A surface that mixes charged and nonpolar side chains poses a double problem: a binder must cover the greasy patches without burying a charge that has no partner. Here a nanobody faces such a surface on the B5 domain of the phenylalanine–tRNA ligase beta subunit from Nitrobacter winogradskyi.

Target: PEDRVIDFPLSEIKRLAAIDVPLVEVRRILGHLGFMVAGSGPVVKVAIPTWRTDVQGKADLVEEIVRIVGVDKVPM

Starting nanobody: EVKLVESGGGLVQPGGSLRLSCAASGSGVTIEIMGWYRQTPGKQRDLVADISIGGSIAYGDSVKGRFTISRDNTKNTVYLQMNSLKPEDTAVYYCYGLSRYDRFYWGQGTQVTVSS

Predicted complex (target, then binder):
């Protein structure tokens, strides 16, 4: 089995989660979580590791990103 | 079946230059995006650069201005010119490719060491 690759429009992060995340941060976050990101346009390709059967689409990727960003932005 | 074959790594002094090549062979498959990631000892892997078949380029922030990526679409080959090398550029450099059929391919990696 091979990693599944999906198209990920970067605008989905703002559409679904109302935050702006620069591509550099998207790559850093997803890379830490085991995803591979390729491309530099408004739509990038994301390879989803075969063991992440819980990640099916764009919304799941946004949730992964928001979880990391949200932790970093929690005010105290 | 696509194979990515890297060449050009090695040992170089700070301020020096190296040129990496990566050829996709054994295939008639169009490779949409080609590029390089690097794995630094003890650190996360980083985007170095990638380039689409149409010429769109991304560089990692730490290499912008010092490295230049290019490709020859007729040979399915990507080149990375690395200038003004610093010790922090020491890493294993992995070529990668994404085919038009959404398949990722990785090279075996080539060591670049920047040290006096």
């Amino acid at each position: 089995p091979e990693d599944r690759v999906i198209d990920f429009p970067l605008s989905e992060i703002k559409r679904l989660a109302a935050i702006d995340v620069p591509l550099v941060e998207v790559r850093r976050i997803l890379g830490h979580l085991g995803f591979m990101v390729a491309g530099s346009g408004p739509v990038v390709k994301v390879a989803i590791p075969t063991w992440r059967t819980d990640v099916q689409g764009k919304a799941d990727l946004v949730e992964e990103i928001v979880r990391i960003v949200g932790v970093d932005k929690v005010p105290m | 079946e696509v194979k990515l074959v890297e060449s050009g790594g090695g040992l170089v002094q700070p301020g020096g230059s190296l040129r990496l090549s990566c050829a996709a062979s054994g295939s008639g498959v169009t490779i949409e995006i080609m590029g390089w990631y690097r794995q630094t000892p003890g650190k996360q892997r980083d985007l170095v650069a990638d380039i689409s078949i149409g010429g769109s380029i991304a560089y990692g922030d730490s290499v912008k201005g010092r490295f230049t990526i290019s490709r020859d679409n007729t040979k399915n080959t990507v080149y990375l010119q690395m200038n003004s090398l610093k010790p922090e550029d020491t890493a294993v450099y992995y070529c990668y490719g994404l085919s038009r059929y959404d398949r990722f391919y990785w090279g075996q990696g080539t060591q670049v060491t920047v040290s006096s």

All structures and effects on binding here come from computation, not from experiment. Numbering is sequential along each chain and follows no antibody scheme. Each round makes replacements in the template, the best nanobody so far.

## Round 1: A58T and L98W

Ala58 in CDR2 and Leu98 in CDR3 have no assignable contacts, since the starting nanobody cannot be placed reliably. The A58T/L98W variant shows poorer predicted binding and is set aside. It too lacks a dependable pose, so contacts cannot explain the loss.

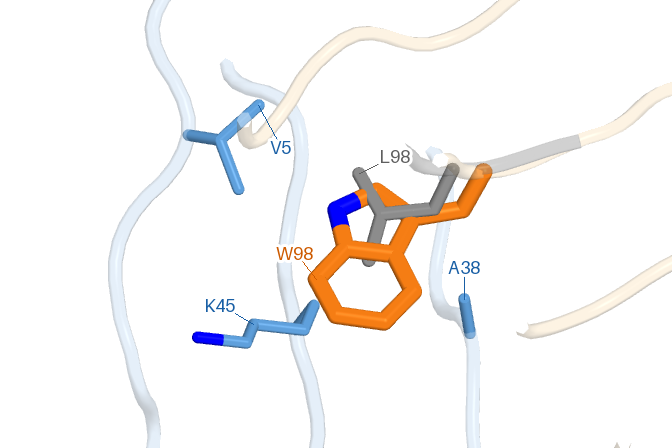
L98W beside target Val5, Ala38 and Lys45, with the old side chain gray, the new one orange and target residues blue. Here and below, any dashes link polar atoms that lie close in one sampled model; the discussion ignores those that don't recur across predictions.

## Round 2: L98V

Leu98, still without a defined partner, is shortened by one carbon. The L98V variant is predicted to engage the target more strongly and becomes the template. A definite pose emerges, with Val98 against target Lys45. The compact, branched side chain probably fits where leucine is too long.

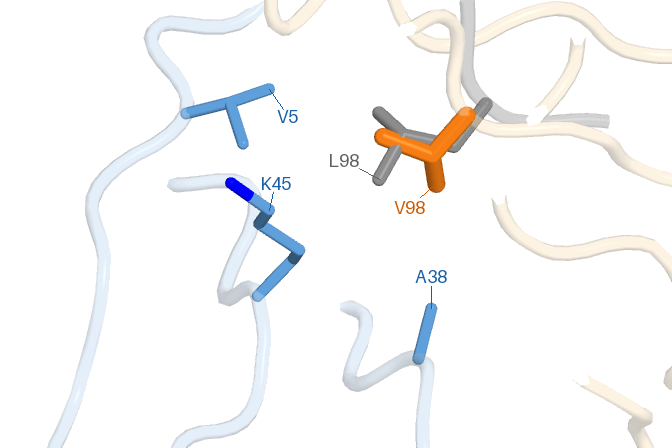
L98V beside target Val5, Ala38 and Lys45.

## Round 3: D102Q

Asp102 in CDR3 touches target Val5 and forms a salt bridge with target Lys45, but lies near the like charge of target Asp7. D102Q produces no net change in modelled binding and is not kept. Gln102 retains the Val5 contact and hydrogen-bonds to both charged residues, while binder Glu32 pairs with Lys45. Relief of repulsion may offset the loss of the original bridge.

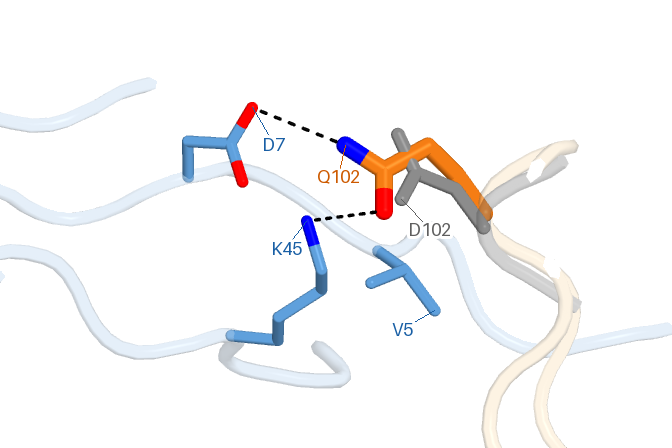
D102Q among target Val5, Asp7 and Lys45.

## Round 4: F104A

Phe104 in CDR3 covers target Val5, Met36, Ala38 and Ala47. The F104A variant shows essentially unchanged predicted binding, and the template stands. Ala104 makes a backbone-to-backbone hydrogen bond with target Asp3 and binder Val98 reaches target Val5, though binder Tyr37 loses its bond to target Arg27. The new contacts apparently compensate for the ring.

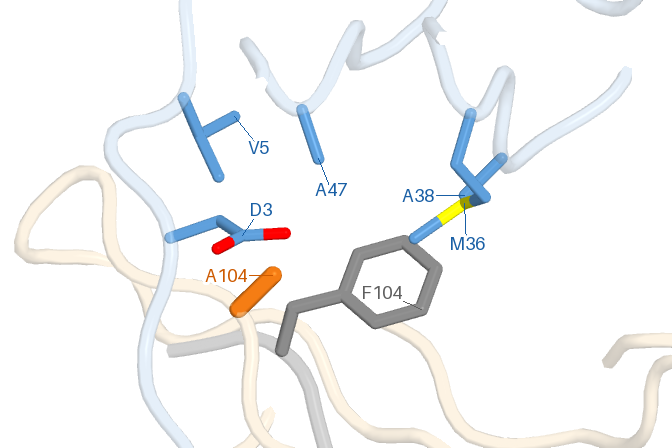
F104A with target Asp3, Val5, Met36, Ala38 and Ala47.

## Round 5: I57A and V98L

The backbone of Ile57 in CDR2 hydrogen-bonds to target Ser40, and Val98 rests on target Lys45. The I57A/V98L variant is modelled as engaging less strongly than the template and is dropped. Its placement becomes uncertain. Round 2 makes leucine the likely cause, although I57A may contribute.

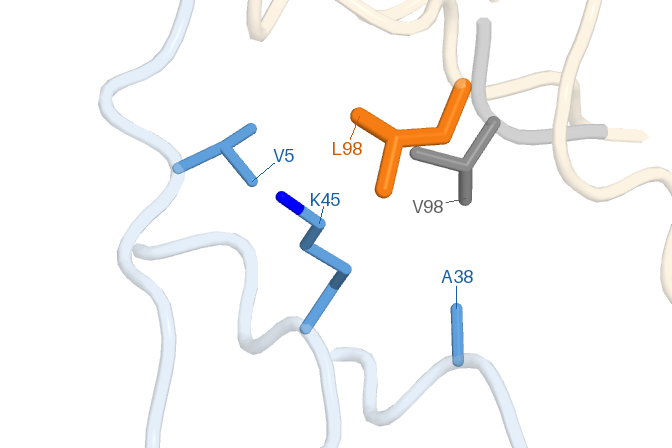
V98L beside target Val5, Ala38 and Lys45.

## Round 6: D50V

Asp50 in CDR2 forms a salt bridge with target Arg27 and a hydrogen bond to the backbone of target Gly39. Introduced into the template, D50V produces a large loss in predicted binding and is discarded. No reliable pose remains, plausibly because a valine side chain can make neither polar interaction.

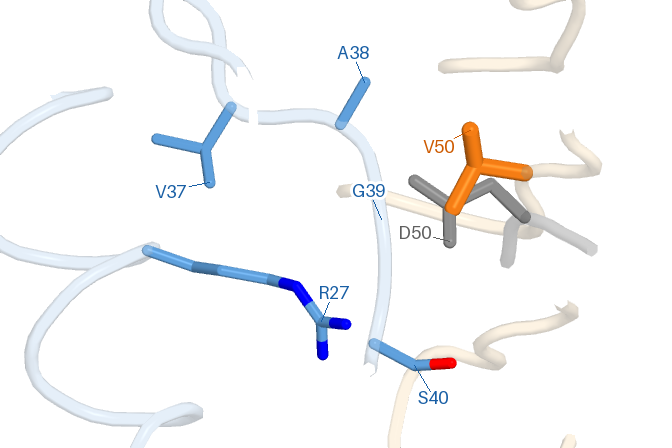
D50V near target Arg27 and Val37 through Ser40.

## Round 7: I57Y and V98M

Ile57, bonded through its backbone to target Ser40, and Val98, against target Lys45, both grow larger. The I57Y/V98M variant shows far poorer computed binding and is not retained. The complex is no longer well defined. Methionine may be too long, like leucine, but its effect cannot be separated from that of tyrosine.

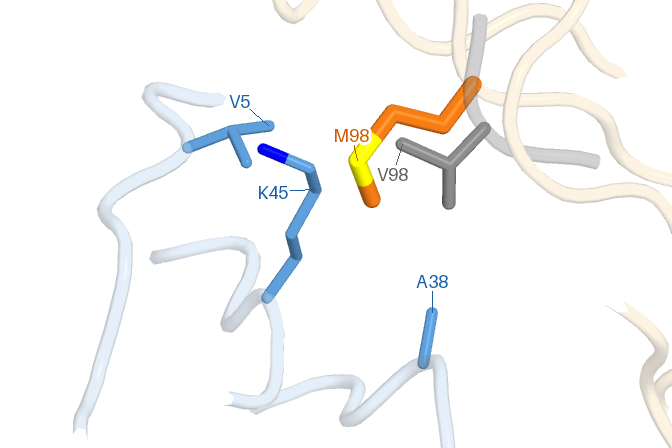
V98M beside target Val5, Ala38 and Lys45.

## Round 8: Y105N

Tyr105 in CDR3 has no persistent contact with the target. The Y105N variant is predicted to engage about as strongly as the template, which stays. Asn105 also lacks a partner, which probably explains the indifference. Elsewhere, binder Gln44 gains a hydrogen bond to the backbone of target Gly31, and binder Arg103 stops packing against target Glu2.

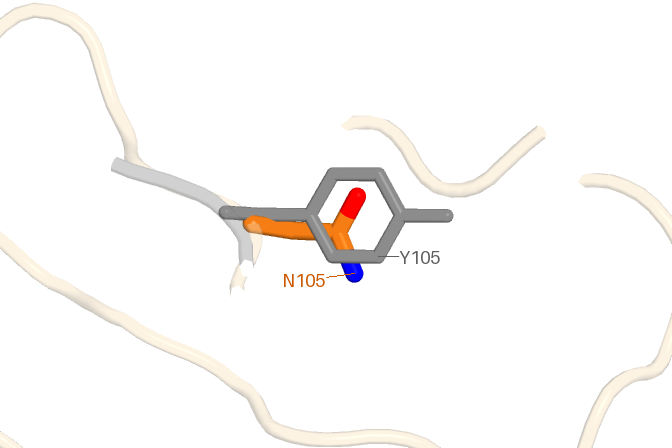
Y105N, with no target residue close enough to draw.

## Round 9: I33D and S56R

Ile33 in CDR1 lies against target Ala38 and Gly39, while Ser56 in CDR2 grazes target Ser40. Together, I33D and S56R produce a loss in predicted binding, and neither is kept. The nanobody has no settled position, and either new charge could be responsible.

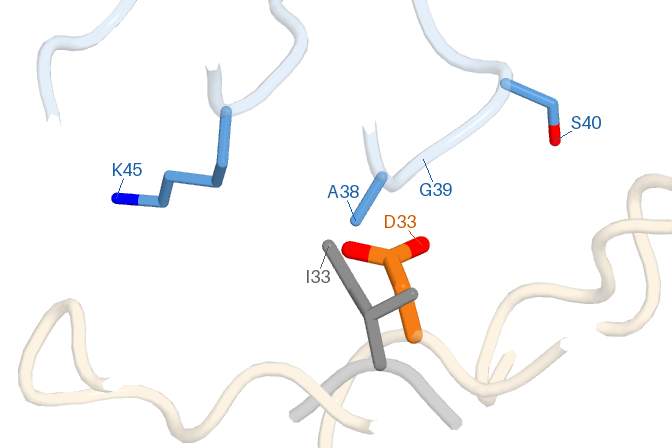
I33D near target Ala38, Gly39, Ser40 and Lys45.

## Round 10: I33D

Ile33, over target Ala38 and Gly39, is now replaced alone. The I33D variant shows poorer modelled binding and is rejected. The pose is again unreliable, so this replacement does harm without S56R. A carboxylate probably sheds water at too high a cost against these small, uncharged residues.

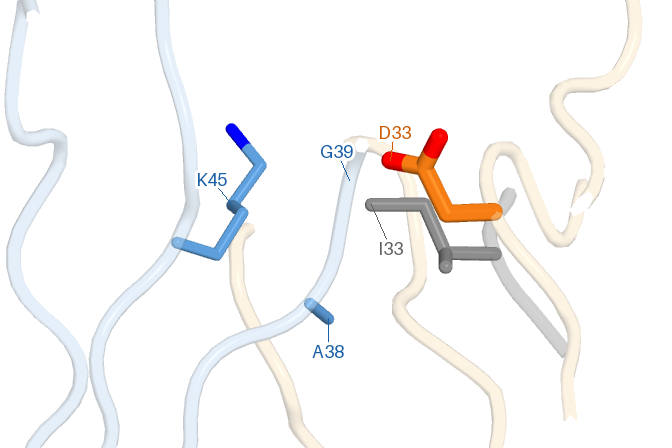
I33D near target Ala38, Gly39 and Lys45.

## Round 11: D102Q and F104A

Asp102 sits by target Val5, Asp7 and Lys45, and Phe104 covers the nonpolar patch around target Met36. The D102Q/F104A variant is predicted to engage more strongly than the template and takes its place.

Gln102 and Ala104 pair their backbones with those of target Val5 and Asp3, and the glutamine side chain bonds to target Asp7 and Lys45. Binder Ile33, Val98 and Tyr105 gain contacts with target Lys45, Val5 and Glu2, respectively. Binder Tyr37 and Asp50 lose their links to target Arg27, as does Ile57 to target Ser40. Each replacement is neutral alone, so both seem necessary for CDR3 to settle along the target strand.

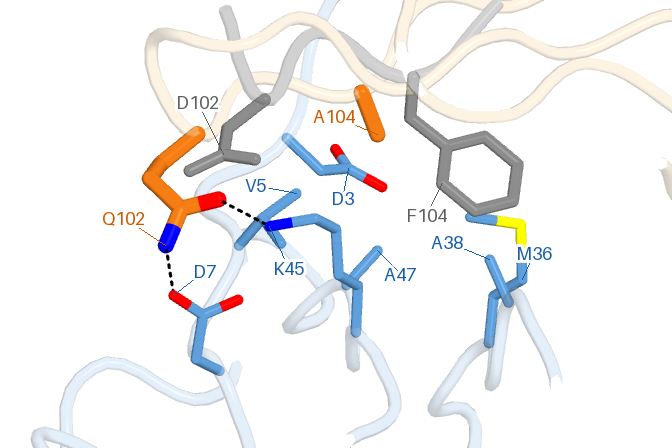
D102Q and F104A with target Asp3, Val5, Asp7, Met36 and Lys45.

## Round 12: A58Q and Y96E

Ala58 only brushes target Arg27, Gly39 and Ser40, whereas Tyr96 in CDR3 presses against target Met36 and Ala38. A58Q and Y96E produce a large loss in computed binding and are discarded. No trustworthy pose survives. A charge beside the nonpolar patch is a plausible cause, though Gln58 could also crowd the interface.

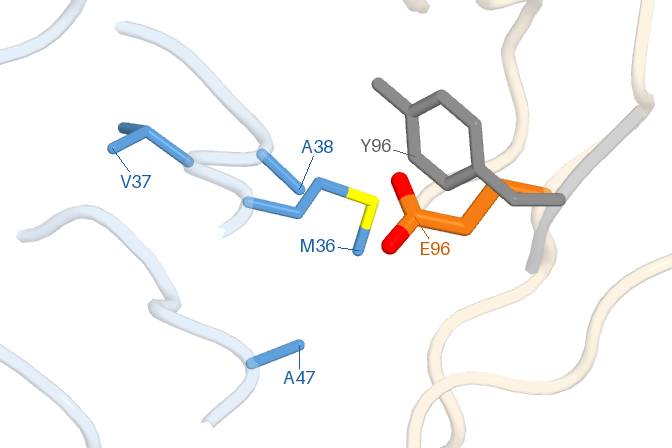
Y96E, laid onto the earlier pose, with target Met36, Val37, Ala38 and Ala47.

## Round 13: I33L and A104Y

Ile33 contacts target Ala38 and Lys45, and Ala104 pairs with the backbone of target Asp3. The I33L/A104Y variant shows far poorer predicted binding and is dropped. It cannot be placed with confidence. Tyrosine may disturb the strand pairing, but earlier templates accommodate phenylalanine here, so the altered branching at position 33 may matter too.

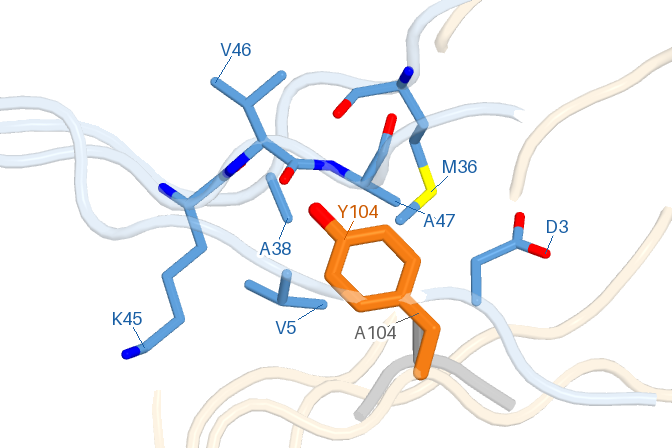
A104Y, laid onto the earlier pose, with target Asp3, Val5, Met36 and Ala47.

## Round 14: V98L

Val98 now nestles against target Val5 and Lys45. The V98L variant is predicted to engage far less strongly than the template, so valine stays. One added carbon is enough to unsettle the pose, which suggests a tight steric limit and agrees with round 2.

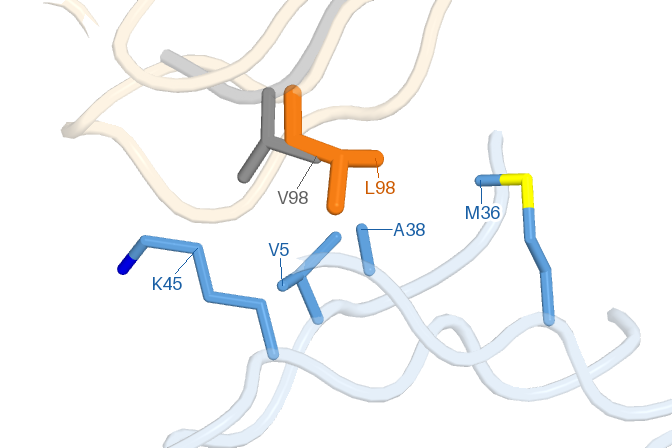
V98L among target Val5, Met36, Ala38 and Lys45.

## Round 15: Y105N

In the present template, Tyr105 leans on target Glu2. Y105N produces a gain in predicted binding and is carried forward. Asn105 keeps that contact, while binder Arg103 loses a salt bridge to the same glutamate, so the contacts do not readily explain the gain. The contrast with round 8 may arise because position 105 now meets an acidic residue that suits a small amide.

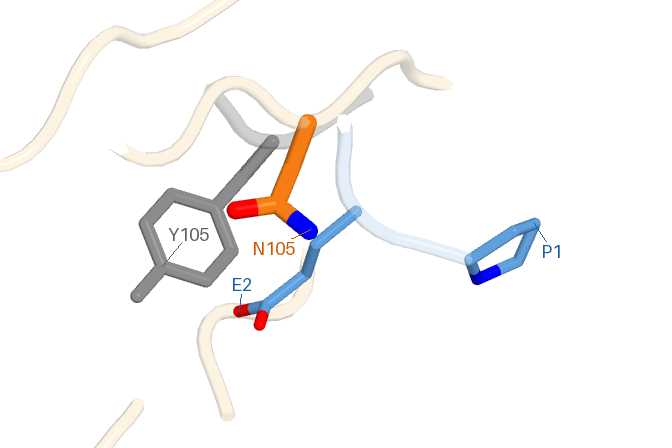
Y105N beside target Pro1 and Glu2.

## Round 16: Y96A and R100E

Tyr96 lies on target Met36 and Ala38, while Arg100, also in CDR3, has no lasting partner. The Y96A/R100E variant shows better predicted binding and becomes the template. Ala96 just skims target Met36, and Glu100 makes no steady contact. Removing the ring may ease crowding, or the charge reversal may act indirectly; neither can be credited alone.

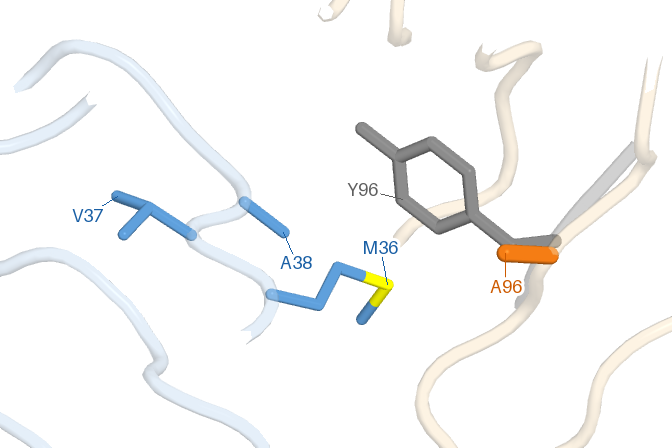
Y96A beside target Met36, Val37 and Ala38.

## Round 17: D50V and A104K

Asp50 hydrogen-bonds to the backbone of target Gly39, and Ala104 to that of target Asp3. The D50V/A104K variant is modelled as engaging far less strongly than the template and is rejected. Its pose is undetermined. D50V is already damaging alone in round 6, so any further cost of lysine near the nonpolar patch is unknown.

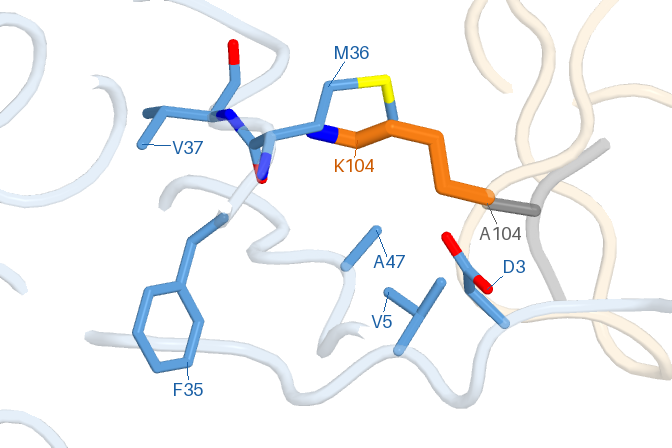
A104K, laid onto the earlier pose, with target Asp3, Val5, Met36 and Ala47.

## What the target asks of a binder

The best design comes from round 16 and carries Y96A, L98V, R100E, D102Q, F104A and Y105N. Its interface is modelled with confidence, and its predicted binding is far better than that of the start.

Final nanobody: EVKLVESGGGLVQPGGSLRLSCAASGSGVTIEIMGWYRQTPGKQRDLVADISIGGSIAYGDSVKGRFTISRDNTKNTVYLQMNSLKPEDTAVYYCAGVSEYQRANWGQGTQVTVSS

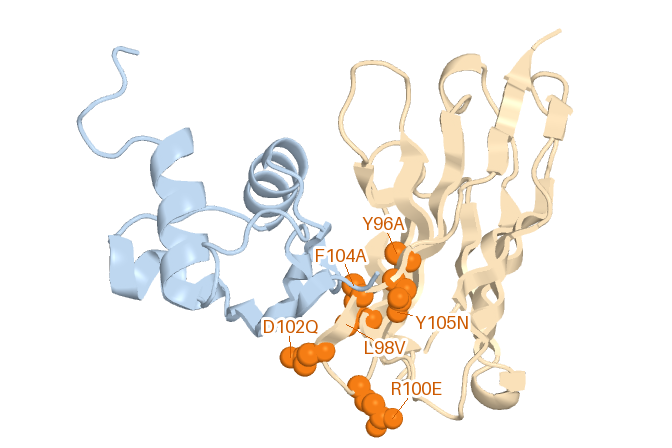
The final complex, with the target pale blue, the binder pale orange and side chains that differ from the start as orange spheres.

The predictions favor a CDR3 that pairs its backbone with target Asp3 and Val5. Glutamine at binder position 102, whose neutral amide serves both target Asp7 and Lys45, works jointly with a small alanine at 104. With these in place, asparagine is preferred at 105, where it hydrogen-bonds to target Glu2 in the final model. Position 98 calls for compact valine, while Ala96 and Glu100 are supported only as a pair.

Outside CDR3, the models favor keeping nonpolar Ile33 over target Ala38 and polar Asp50 at the backbone of target Gly39. Binder Glu32 adds a salt bridge to target Lys45. Framework residues, never varied here, complete the interface: Tyr37 and Trp106 on target Met36, Gln44 on target Gly31 and His32, and Leu47 on target Arg27.

The predictions most clearly disfavor leucine at binder position 98, aspartate at 33 and valine at 50. Methionine or tryptophan at 98, glutamate at 96, and tyrosine or lysine at 104 also warrant caution, although each fares poorly only in the company of another replacement, none having been tried alone.